The target was an HTH arsR-type domain-containing protein.

Target sequence: MTARRDVFQAIADPTRRAMIGLLASRTMTVSDIADNFYMSQPAISKHMRILTECGLVVMVKHGREKRCQANLGALEEVTKWAGEHLAFWNNRLDTLEDLLNNEQ

Starting antibody Fv, numbered sequentially along each chain: VH: QVQLVQSGAEVKKPGASVKVSCKGSGYSFKKHLMHWVRQAPGQRLEWIGEINPKQGITKYNQKFKGRVTLTVDISASTAYMELSSLRSEDTAVYYCARRYRLYDSGEQDPIWGQGTLVTVSS VL: DVVMTQSPLSLPVTPGEPASISCRSSQSLEDGDGIHLLNWYLQKPGQSPQLLIYGASNRASGVPDRFSGSGSGTDFTLKISRVEAEDVGVYYCMQPLPMYATFGQGTKVEIK

The predicted pose of the binder on its target:
């Protein structure tokens, strides 16, 4: 069993983020995905492997073809991390807003 | 053989919209990305966006997002670029181009349309 | 966005002499297979751009062998071994990574 790849590393690459964006609302073959990027087929396959290894993409066999779909639940780790750090900042902004509204 | 033929020059007033057409012939229209580029007088080429005719997927330069819409009519082998809320700085030659794909050896050369001058003046 | 920076921006040349144009990107243009996604275009006066070089070093069909491209990573060069009068125009480098194409500022090549 291969260890699951780090989701943060996987989404650090803007091309991989764009691939996730394509898959967020649709399923696509690797060839369909490749048609949207100006890069070699081996480079596309490497990106897709990274996304699959971290669980952000799932390959589903449909007849004789494999279709990619996004598993956006795998972004929950990222959302939690960002939310924890943003909560501190948002609380400071809310406090400032309250102070401003009470100074009439 | 392979051609992209664009609609003719247009003169528009500020605030109006323009829709430029680009008809492809001599190739399988839906199998190739179509991208749009403009060039204002004395300025660099500026990428506007692209459309995947097969899937309807679009990508836009953020500078134009909200003002540009790319569409296709596959049955007519024609791509369209509509730019709204025109300003004088939108005066440019607008090109369509069939995008080169590196690993598609049979269609490596990009094909450009002849350009469409859009003039925005009061 | 990937920023493409060309130098020089103006290149007066004498026919028969070599010329060289530099293009630098703000991030690596290598795909995962060692291929560099960098194209060179020539826009002759009054014409649409035409492809000269793709993949950093491959001449497009019909392009004379006096044109050559080289470079890797973030630094690329277009060379003209012997400039001819028909080579005047504006030369652009361009990259399609990640999903958005960006062009360099252009290098205007003109006869001295």
């Amino acid at each position: 069993m291969t260890a699951r790849r780090d989701v943060f590393q996987a989404i650090a690459d803007p091309t991989r983020r764009a691939m996730i964006g394509l898959l967020a609302s649709r399923t696509m073959t690797v060839s369909d995905i490749a048609d949207n990027f100006y890069m070699s087929q081996p480079a596309i396959s490497k990106h897709m492997r990274i996304l699959t290894e971290c669980g952000l993409v799932v390959m589903v066999k449909h007849g004789r073809e494999k279709r990619c779909q996004a598993n956006l639940g795998a972004l929950e780790e990222v959302t939690k991390w960002a939310g924890e750090h943003l909560a501190f900042w948002n609380n400071r902004l809310d406090t400032l807003e309250d102070l401003l509204n009470n100074e009439q | 053989q392979v051609q992209l033929v664009q609609s003719g020059a247009e003169v528009k007033k500020p605030g109006a919209s323009v829709k430029v057409s680009c008809k492809g012939s001599g190739y399988s229209f839906k199998k190739h990305l179509m991208h749009w580029v403009r060039q204002a007088p004395g300025q660099r080429l500026e990428w506007i966006g692209e459309i995947n005719p097969k899937q309807g997927i679009t990508k836009y330069n953020q500078k134009f997002k909200g003002r540009v819409t790319l569409t296709v009519d596959i049955s007519a082998s024609t791509a369209y670029m509509e730019l709204s809320s025109l300003r004088s700085e939108d005066t440019a030659v607008y090109y369509c181009a069939r995008r080169y794909r590196l690993y598609d050896s049979g269609e490596q050369d990009p094909i450009w349309g002849q350009g469409t001058l859009v003039t925005v003046s009061s | 966005d990937v920023v493409m920076t060309q130098s020089p921006l103006s290149l007066p040349v004498t026919p028969g002499e070599p010329a060289s144009i530099s293009c630098r990107s703000s991030q690596s243009l290598e795909d995962g297979d060692g291929i560099h996604l960098l194209n060179w275009y020539l826009q002759k006066p009054g014409q649409s751009p035409q492809l000269l070089i793709y993949g950093a070093s491959n001449r497009a069909s019909g392009v004379p062998d006096r044109f050559s491209g080289s470079g890797s990573g973030t630094d690329f060069t277009l060379k003209i071994s012997r400039v001819e009068a028909e080579d005047v125009g504006v030369y652009y480098c361009m990259q399609p990574l990640p999903m958005y194409a960006t062009f360099g500022q252009g290098t205007k090549v003109e006869i001295k």

Every verdict on binding here, like every structure, came from a prediction rather than a measurement.

## Trial 1: H:Ile57 to Glu

The first swap was H:Ile57 to Glu in CDR-H2 (H: and L: mark the antibody's heavy and light chains; target residues have no prefix). The isoleucine rested against Leu22 and Arg26.

The predicted effect was negative, and the starting design remained the baseline. The variant could not be placed reliably on the target. Glutamate might seem a good partner for Arg26, but a charge probably suited the nonpolar Leu22 poorly.

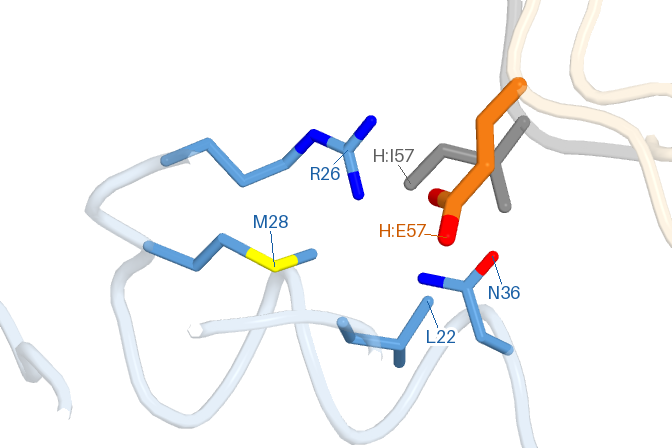
H:Ile57 to Glu, overlaid on the baseline pose, with the old side chain in gray, the new in orange, and target residues Leu22, Arg26, Met28 and Asn36 in blue. Only one of the repeated predictions is pictured each time, with dashes for its possible hydrogen bonds; only those that persist from model to model count as bonds in the text.

## Trial 2: L:Leu97 to Tyr

In CDR-L3, L:Leu97 to Tyr replaced a residue that had no consistent contact with the target.

The swap had a positive predicted effect and entered the baseline. The tyrosine hydrogen-bonded to Thr15 and lay against Met39, which L:Asp31 now touched too. Its longer reach may have helped in this background, though an interface does not necessarily depend on every contact it gains.

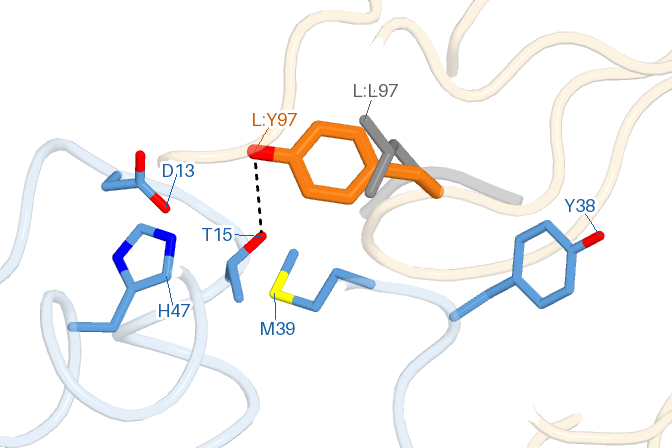
L:Leu97 to Tyr, with Thr15, Tyr38 and Met39.

## Trial 3: H:Arg99 to Phe and H:Arg101 to Lys

This trial paired H:Arg99 to Phe with H:Arg101 to Lys in CDR-H3. H:Arg99 had leaned on Tyr38, while H:Arg101 formed a salt bridge with Asp35.

The predicted effect was strongly positive, and both swaps were kept. The salt bridge disappeared, and both new side chains packed against Tyr38. A better fit around that aromatic ring plausibly outweighed the lost charge pair, but neither swap can be credited alone.

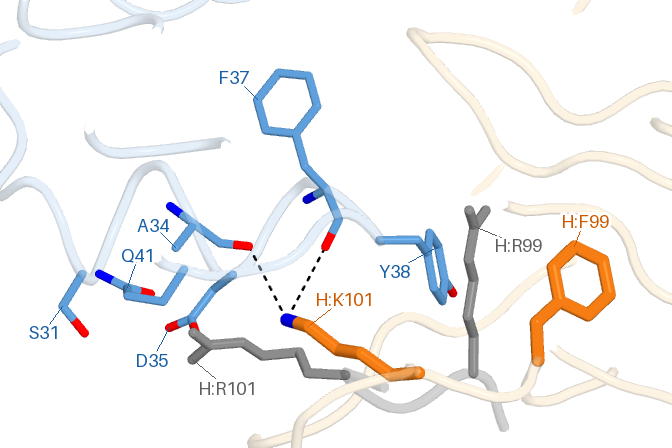
H:Arg99 to Phe and H:Arg101 to Lys, with Ala34, Asp35, Phe37 and Tyr38.

## Trial 4: H:Asn52 to Lys

H:Asn52 to Lys changed a CDR-H2 residue that hydrogen-bonded to Asn36.

A large negative predicted effect left the baseline as it was. No dependable pose emerged. Short amides pair neatly because each can donate and accept hydrogen bonds, and a long, charged lysine probably could not reproduce that geometry.

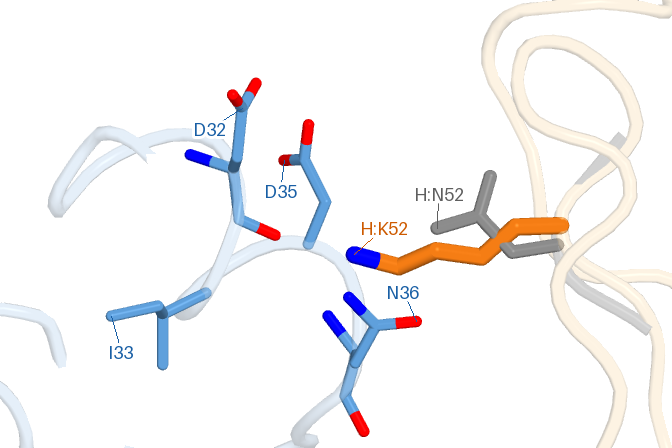
H:Asn52 to Lys, overlaid on the baseline pose, with Asp32, Asp35 and Asn36.

## Trial 5: L:Tyr97 to Ser

L:Tyr97 to Ser shortened the side chain that bonded to Thr15 and touched Met39.

The predicted effect was neutral, so tyrosine stayed. Serine only grazed Tyr38, while neighbouring L:Pro98 gained contact with Phe37. Either that compensated, or the tyrosine's contacts mattered little in this baseline.

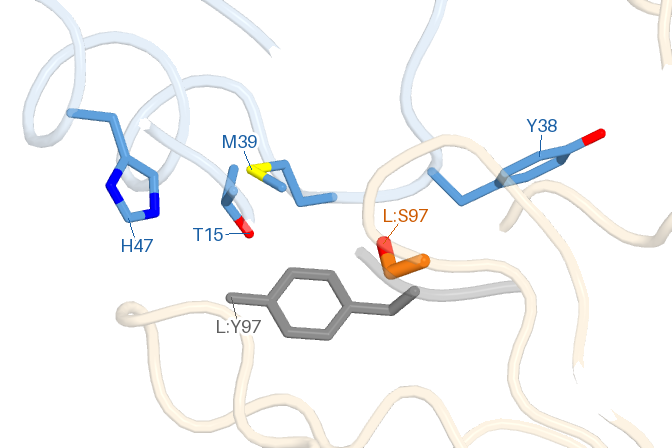
L:Tyr97 to Ser, with Thr15, Tyr38 and Met39.

## Trial 6: L:Leu37 to Phe

In CDR-L1, L:Leu37 to Phe altered a residue nestled against Tyr38 and Met39.

The predicted effect came out negative, and leucine was retained. Phenylalanine touched the same residues, but H:Tyr103 and L:Asp31 lost contact with Met39, and L:Asp33 lost its hydrogen bond to Ser40. The bulkier ring may have nudged this target loop away from its other partners.

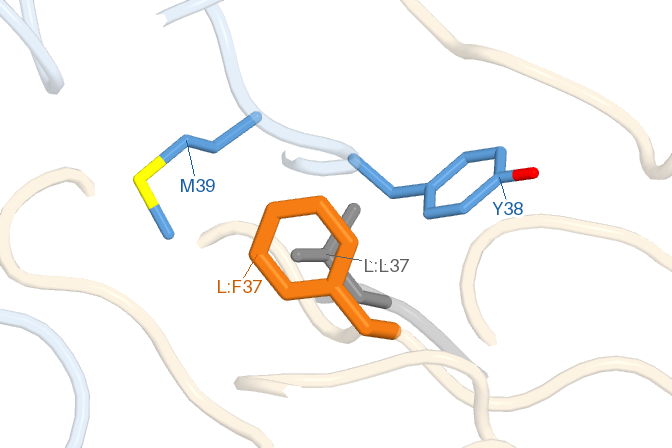
L:Leu37 to Phe, with Tyr38 and Met39.

## Trial 7: L:Asp33 to Leu and L:Tyr97 to Leu

L:Asp33 to Leu came together with L:Tyr97 to Leu. The aspartate had hydrogen-bonded to Ser40 and touched Pro42; the tyrosine had engaged Thr15 and Met39.

Their joint predicted effect was strongly negative, and neither was kept. The pose shifted, bringing L:Leu33 against Ala43, Lys46 and His47, and L:Leu97 against Pro14. Hydrogen bonds formed elsewhere with Tyr38, Ser40 and His47, but H:Leu33 left Tyr38, and H:Tyr103 and L:Asp31 left Met39. Removing both polar side chains at once may have let the antibody slide into a poorer fit.

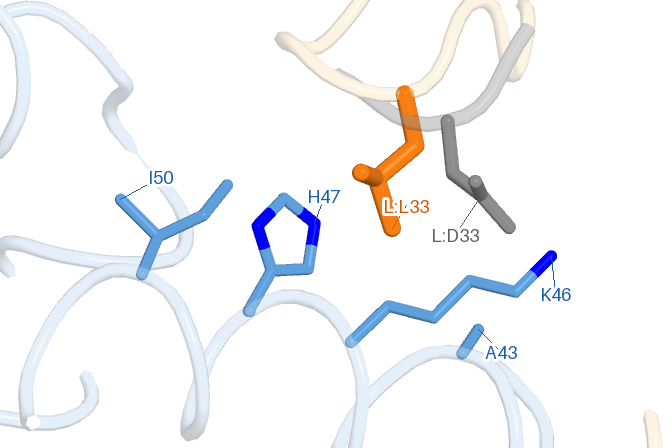
L:Asp33 to Leu, with the baseline overlaid on the new pose, near Ala43, Lys46 and His47.

## Trial 8: L:Asp33 to Leu and L:Pro96 to Ile

Here L:Asp33 to Leu was combined with L:Pro96 to Ile. The aspartate had contacted Ser40 and Pro42, and the CDR-L3 proline sat against Tyr38.

The pair was neutral in the prediction, and the baseline stood. L:Leu33 lay against Pro42 and Ala43, L:Ile96 still met Tyr38, and L:Asp31 lost Met39. New nonpolar packing may have balanced the losses, including the bond to Ser40.

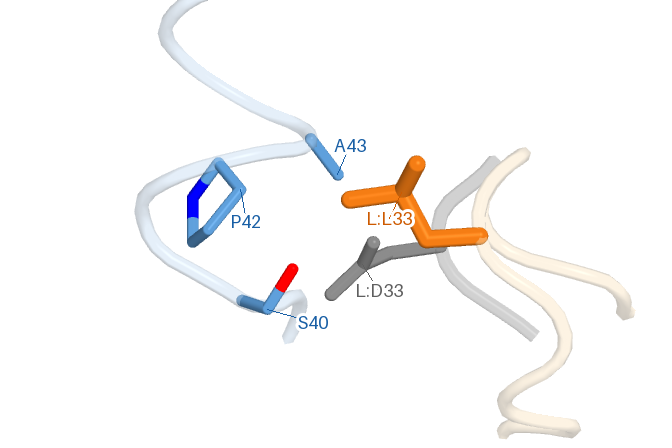
L:Asp33 to Leu, with Ser40, Pro42 and Ala43.

## Trial 9: H:Gln108 to Leu and L:Asp33 to Leu

H:Gln108 to Leu, at a CDR-H3 position without lasting target contact, accompanied L:Asp33 to Leu, which again replaced the partner of Ser40 and Pro42.

With a neutral predicted effect, neither swap was adopted. H:Leu108 found no regular partner, and L:Leu33 settled on Pro42 and Ala43. L:Asp31 gained a backbone hydrogen bond to His47, while H:Tyr103 lost Met39 and Ser40. It looked like an even trade.

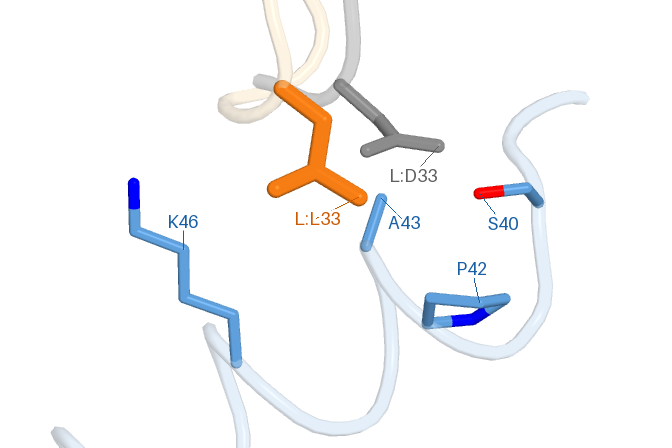
L:Asp33 to Leu, with Ser40, Pro42, Ala43 and Lys46.

## Trial 10: H:Gln55 to Arg

H:Gln55 to Arg replaced a CDR-H2 glutamine that lay against Asp32 and hydrogen-bonded to its backbone and side chain, as well as to Asn36.

The predicted effect was sharply negative, so glutamine remained. The variant's position on the target was uncertain. Although arginine complements aspartate in charge, it is longer than glutamine and its side chain cannot accept hydrogen bonds, so it probably broke this network.

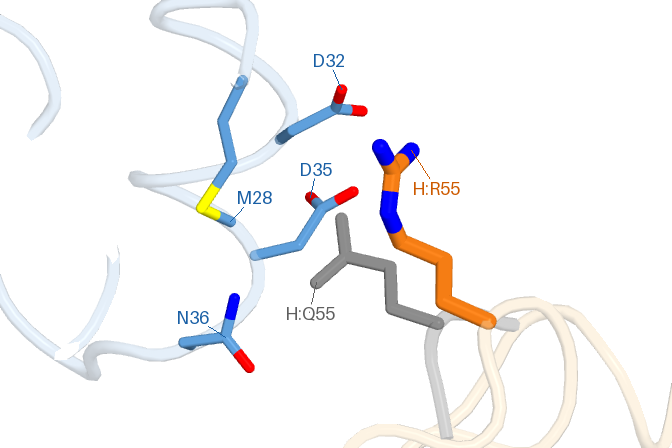
H:Gln55 to Arg, overlaid on the baseline pose, with Asp32, Asp35 and Asn36.

## Trial 11: L:Pro96 to Ile

L:Pro96 to Ile was now made alone, changing the proline that touched Tyr38.

This time the predicted effect was positive, and the swap joined the baseline. Isoleucine also touched Tyr38, so the contacts alone did not explain the gain. Its branched side chain may have fitted the ring better, or losing proline may have relaxed the loop. In trial 8, L:Asp33 to Leu had apparently masked the benefit.

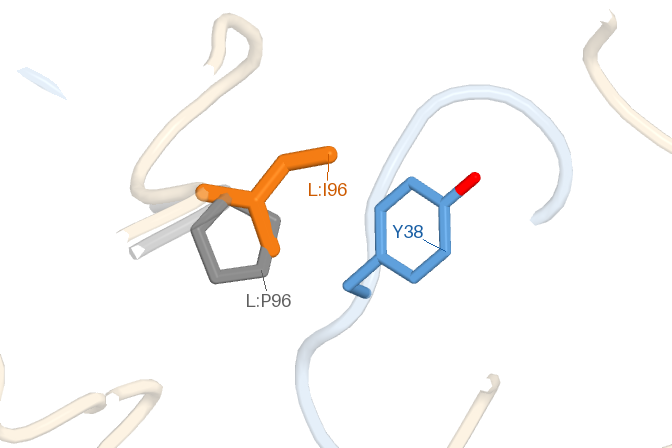
L:Pro96 to Ile, with Tyr38.

## Trial 12: L:Gly32 to Ser

L:Gly32 to Ser added a small side chain where CDR-L1 just brushed Lys46.

The predicted effect was negligible, and glycine stayed. Serine skimmed Ala43, Lys46 and His47, and L:Pro98 reached Ala18. Meanwhile, L:Asp31 lost its contact with Ala43 and its hydrogen bond to the Ser40 backbone, and L:Asp33 left Pro42. These changes seemingly cancelled out.

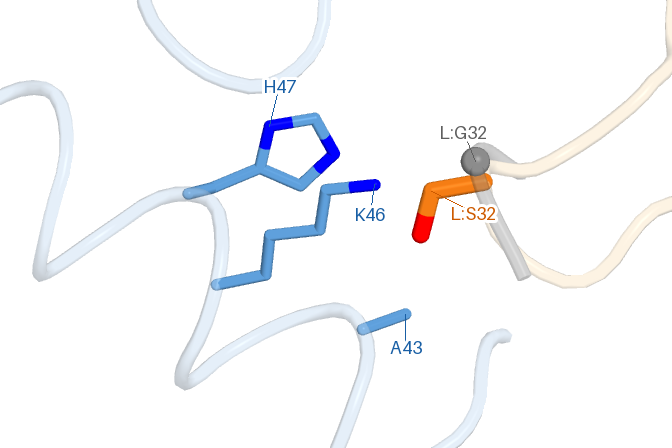
L:Gly32 to Ser, with Ala43, Lys46 and His47.

## Trial 13: L:Pro98 to Tyr

L:Pro98 to Tyr changed a CDR-L3 residue resting on Pro14 and Thr15 in a target helix.

The prediction showed a neutral effect, leaving proline in the baseline. The new tyrosine touched only Pro14. L:Tyr97 moved its hydrogen bond from Thr15 to His47, and L:Met99 gained contact with Asn36, suggesting that the loop could rearrange around the ring.

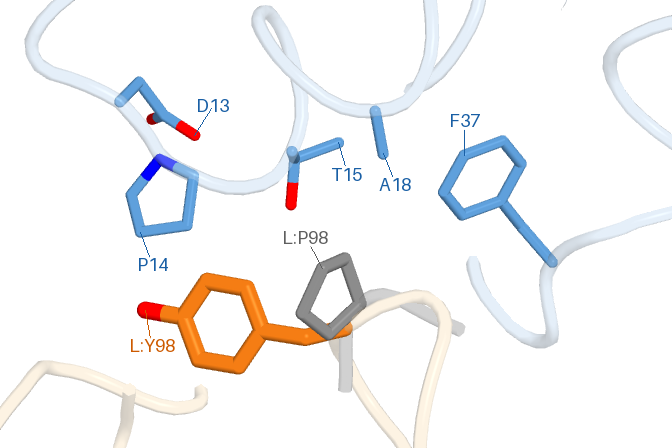
L:Pro98 to Tyr, with Pro14, Thr15 and Ala18.

## Trial 14: L:Gly32 to Ser and L:Pro98 to Tyr

L:Gly32 to Ser and L:Pro98 to Tyr were then combined, replacing the glycine beside Lys46 and the proline on Pro14 and Thr15.

Together they had a negative predicted effect and were dropped. Serine lightly touched Ala43 and Lys46, and tyrosine met Pro14, while L:Asp31 lost Met39, Ala43 and its bond to the Ser40 backbone. The light chain could perhaps absorb either disturbance, but not both.

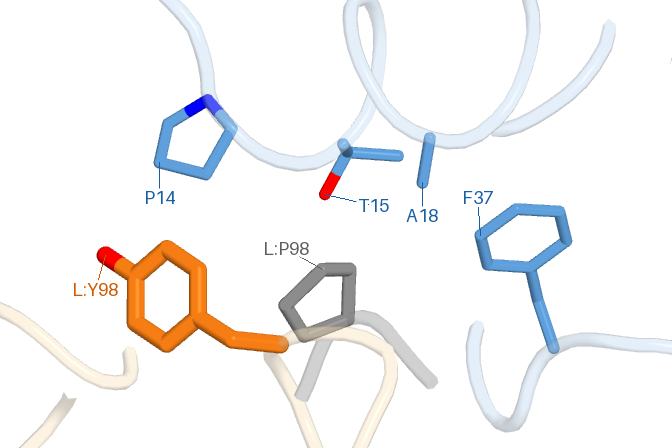
L:Pro98 to Tyr, with Pro14, Thr15, Ala18 and Phe37.

## Trial 15: L:Tyr97 to Leu

L:Tyr97 to Leu put the starting residue in place of the tyrosine that contacted Thr15 and Met39.

The predicted effect was neutral, and the baseline kept tyrosine. Leucine made only glancing contact with Thr15, Phe37 and Met39. Together with the serine result, this suggested that tyrosine mattered less once the residues around Tyr38 had changed.

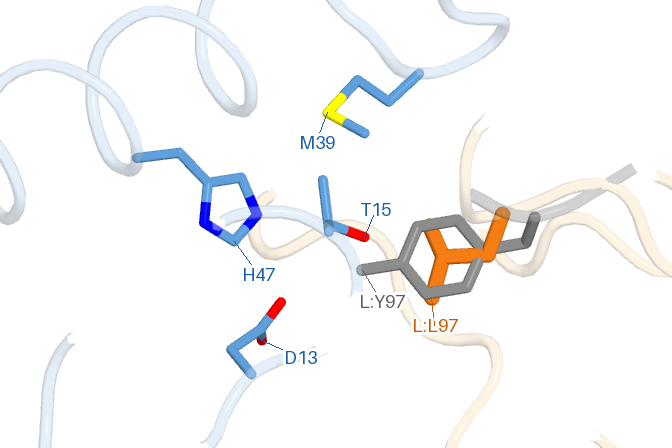
L:Tyr97 to Leu, with Thr15, Met39 and His47.

## What the predictions favored

The best design came from trial 11 and carried H:Arg99 to Phe, H:Arg101 to Lys, L:Pro96 to Ile and L:Leu97 to Tyr. Their combined predicted effect was strongly positive relative to the start, and the interface was modelled with confidence.

Final sequence: VH: QVQLVQSGAEVKKPGASVKVSCKGSGYSFKKHLMHWVRQAPGQRLEWIGEINPKQGITKYNQKFKGRVTLTVDISASTAYMELSSLRSEDTAVYYCARFYKLYDSGEQDPIWGQGTLVTVSS VL: DVVMTQSPLSLPVTPGEPASISCRSSQSLEDGDGIHLLNWYLQKPGQSPQLLIYGASNRASGVPDRFSGSGSGTDFTLKISRVEAEDVGVYYCMQIYPMYATFGQGTKVEIK

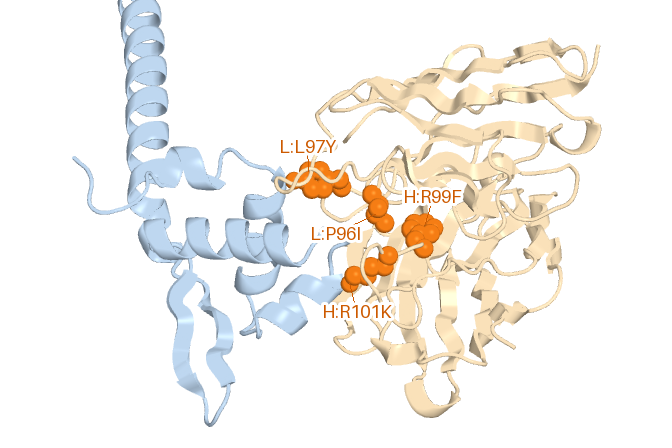
The final complex, with the target in pale blue, the antibody in pale orange, and side chains that differ from the start as orange spheres.

The predictions favored a snug, largely nonpolar surround for the target's Tyr38 and Met39. That meant an aromatic H:Phe99 and aliphatic H:Leu33, L:Leu37 and L:Ile96, with H:His35 hydrogen-bonding to Tyr38. H:Lys101 lay against the same ring and bonded to the backbone of Ala34 and Phe37.

At Asp32 and Asn36, they favored the neutral amides H:Asn52 and H:Gln55, alongside hydrophobic H:Ile57 on Leu22 and Arg26. L:Asp31 and L:Asp33 supplied polar partners for Ser40, although L:Asp33 was sometimes replaceable, and L:Tyr97 became tolerant of smaller residues.

The changes to avoid, by these predictions, were the charged replacements in CDR-H2, even beside an opposite charge, and extra bulk at L:Leu37. Paired swaps across CDR-L1 and CDR-L3 also called for caution, since changes tolerated separately could weaken predicted binding together.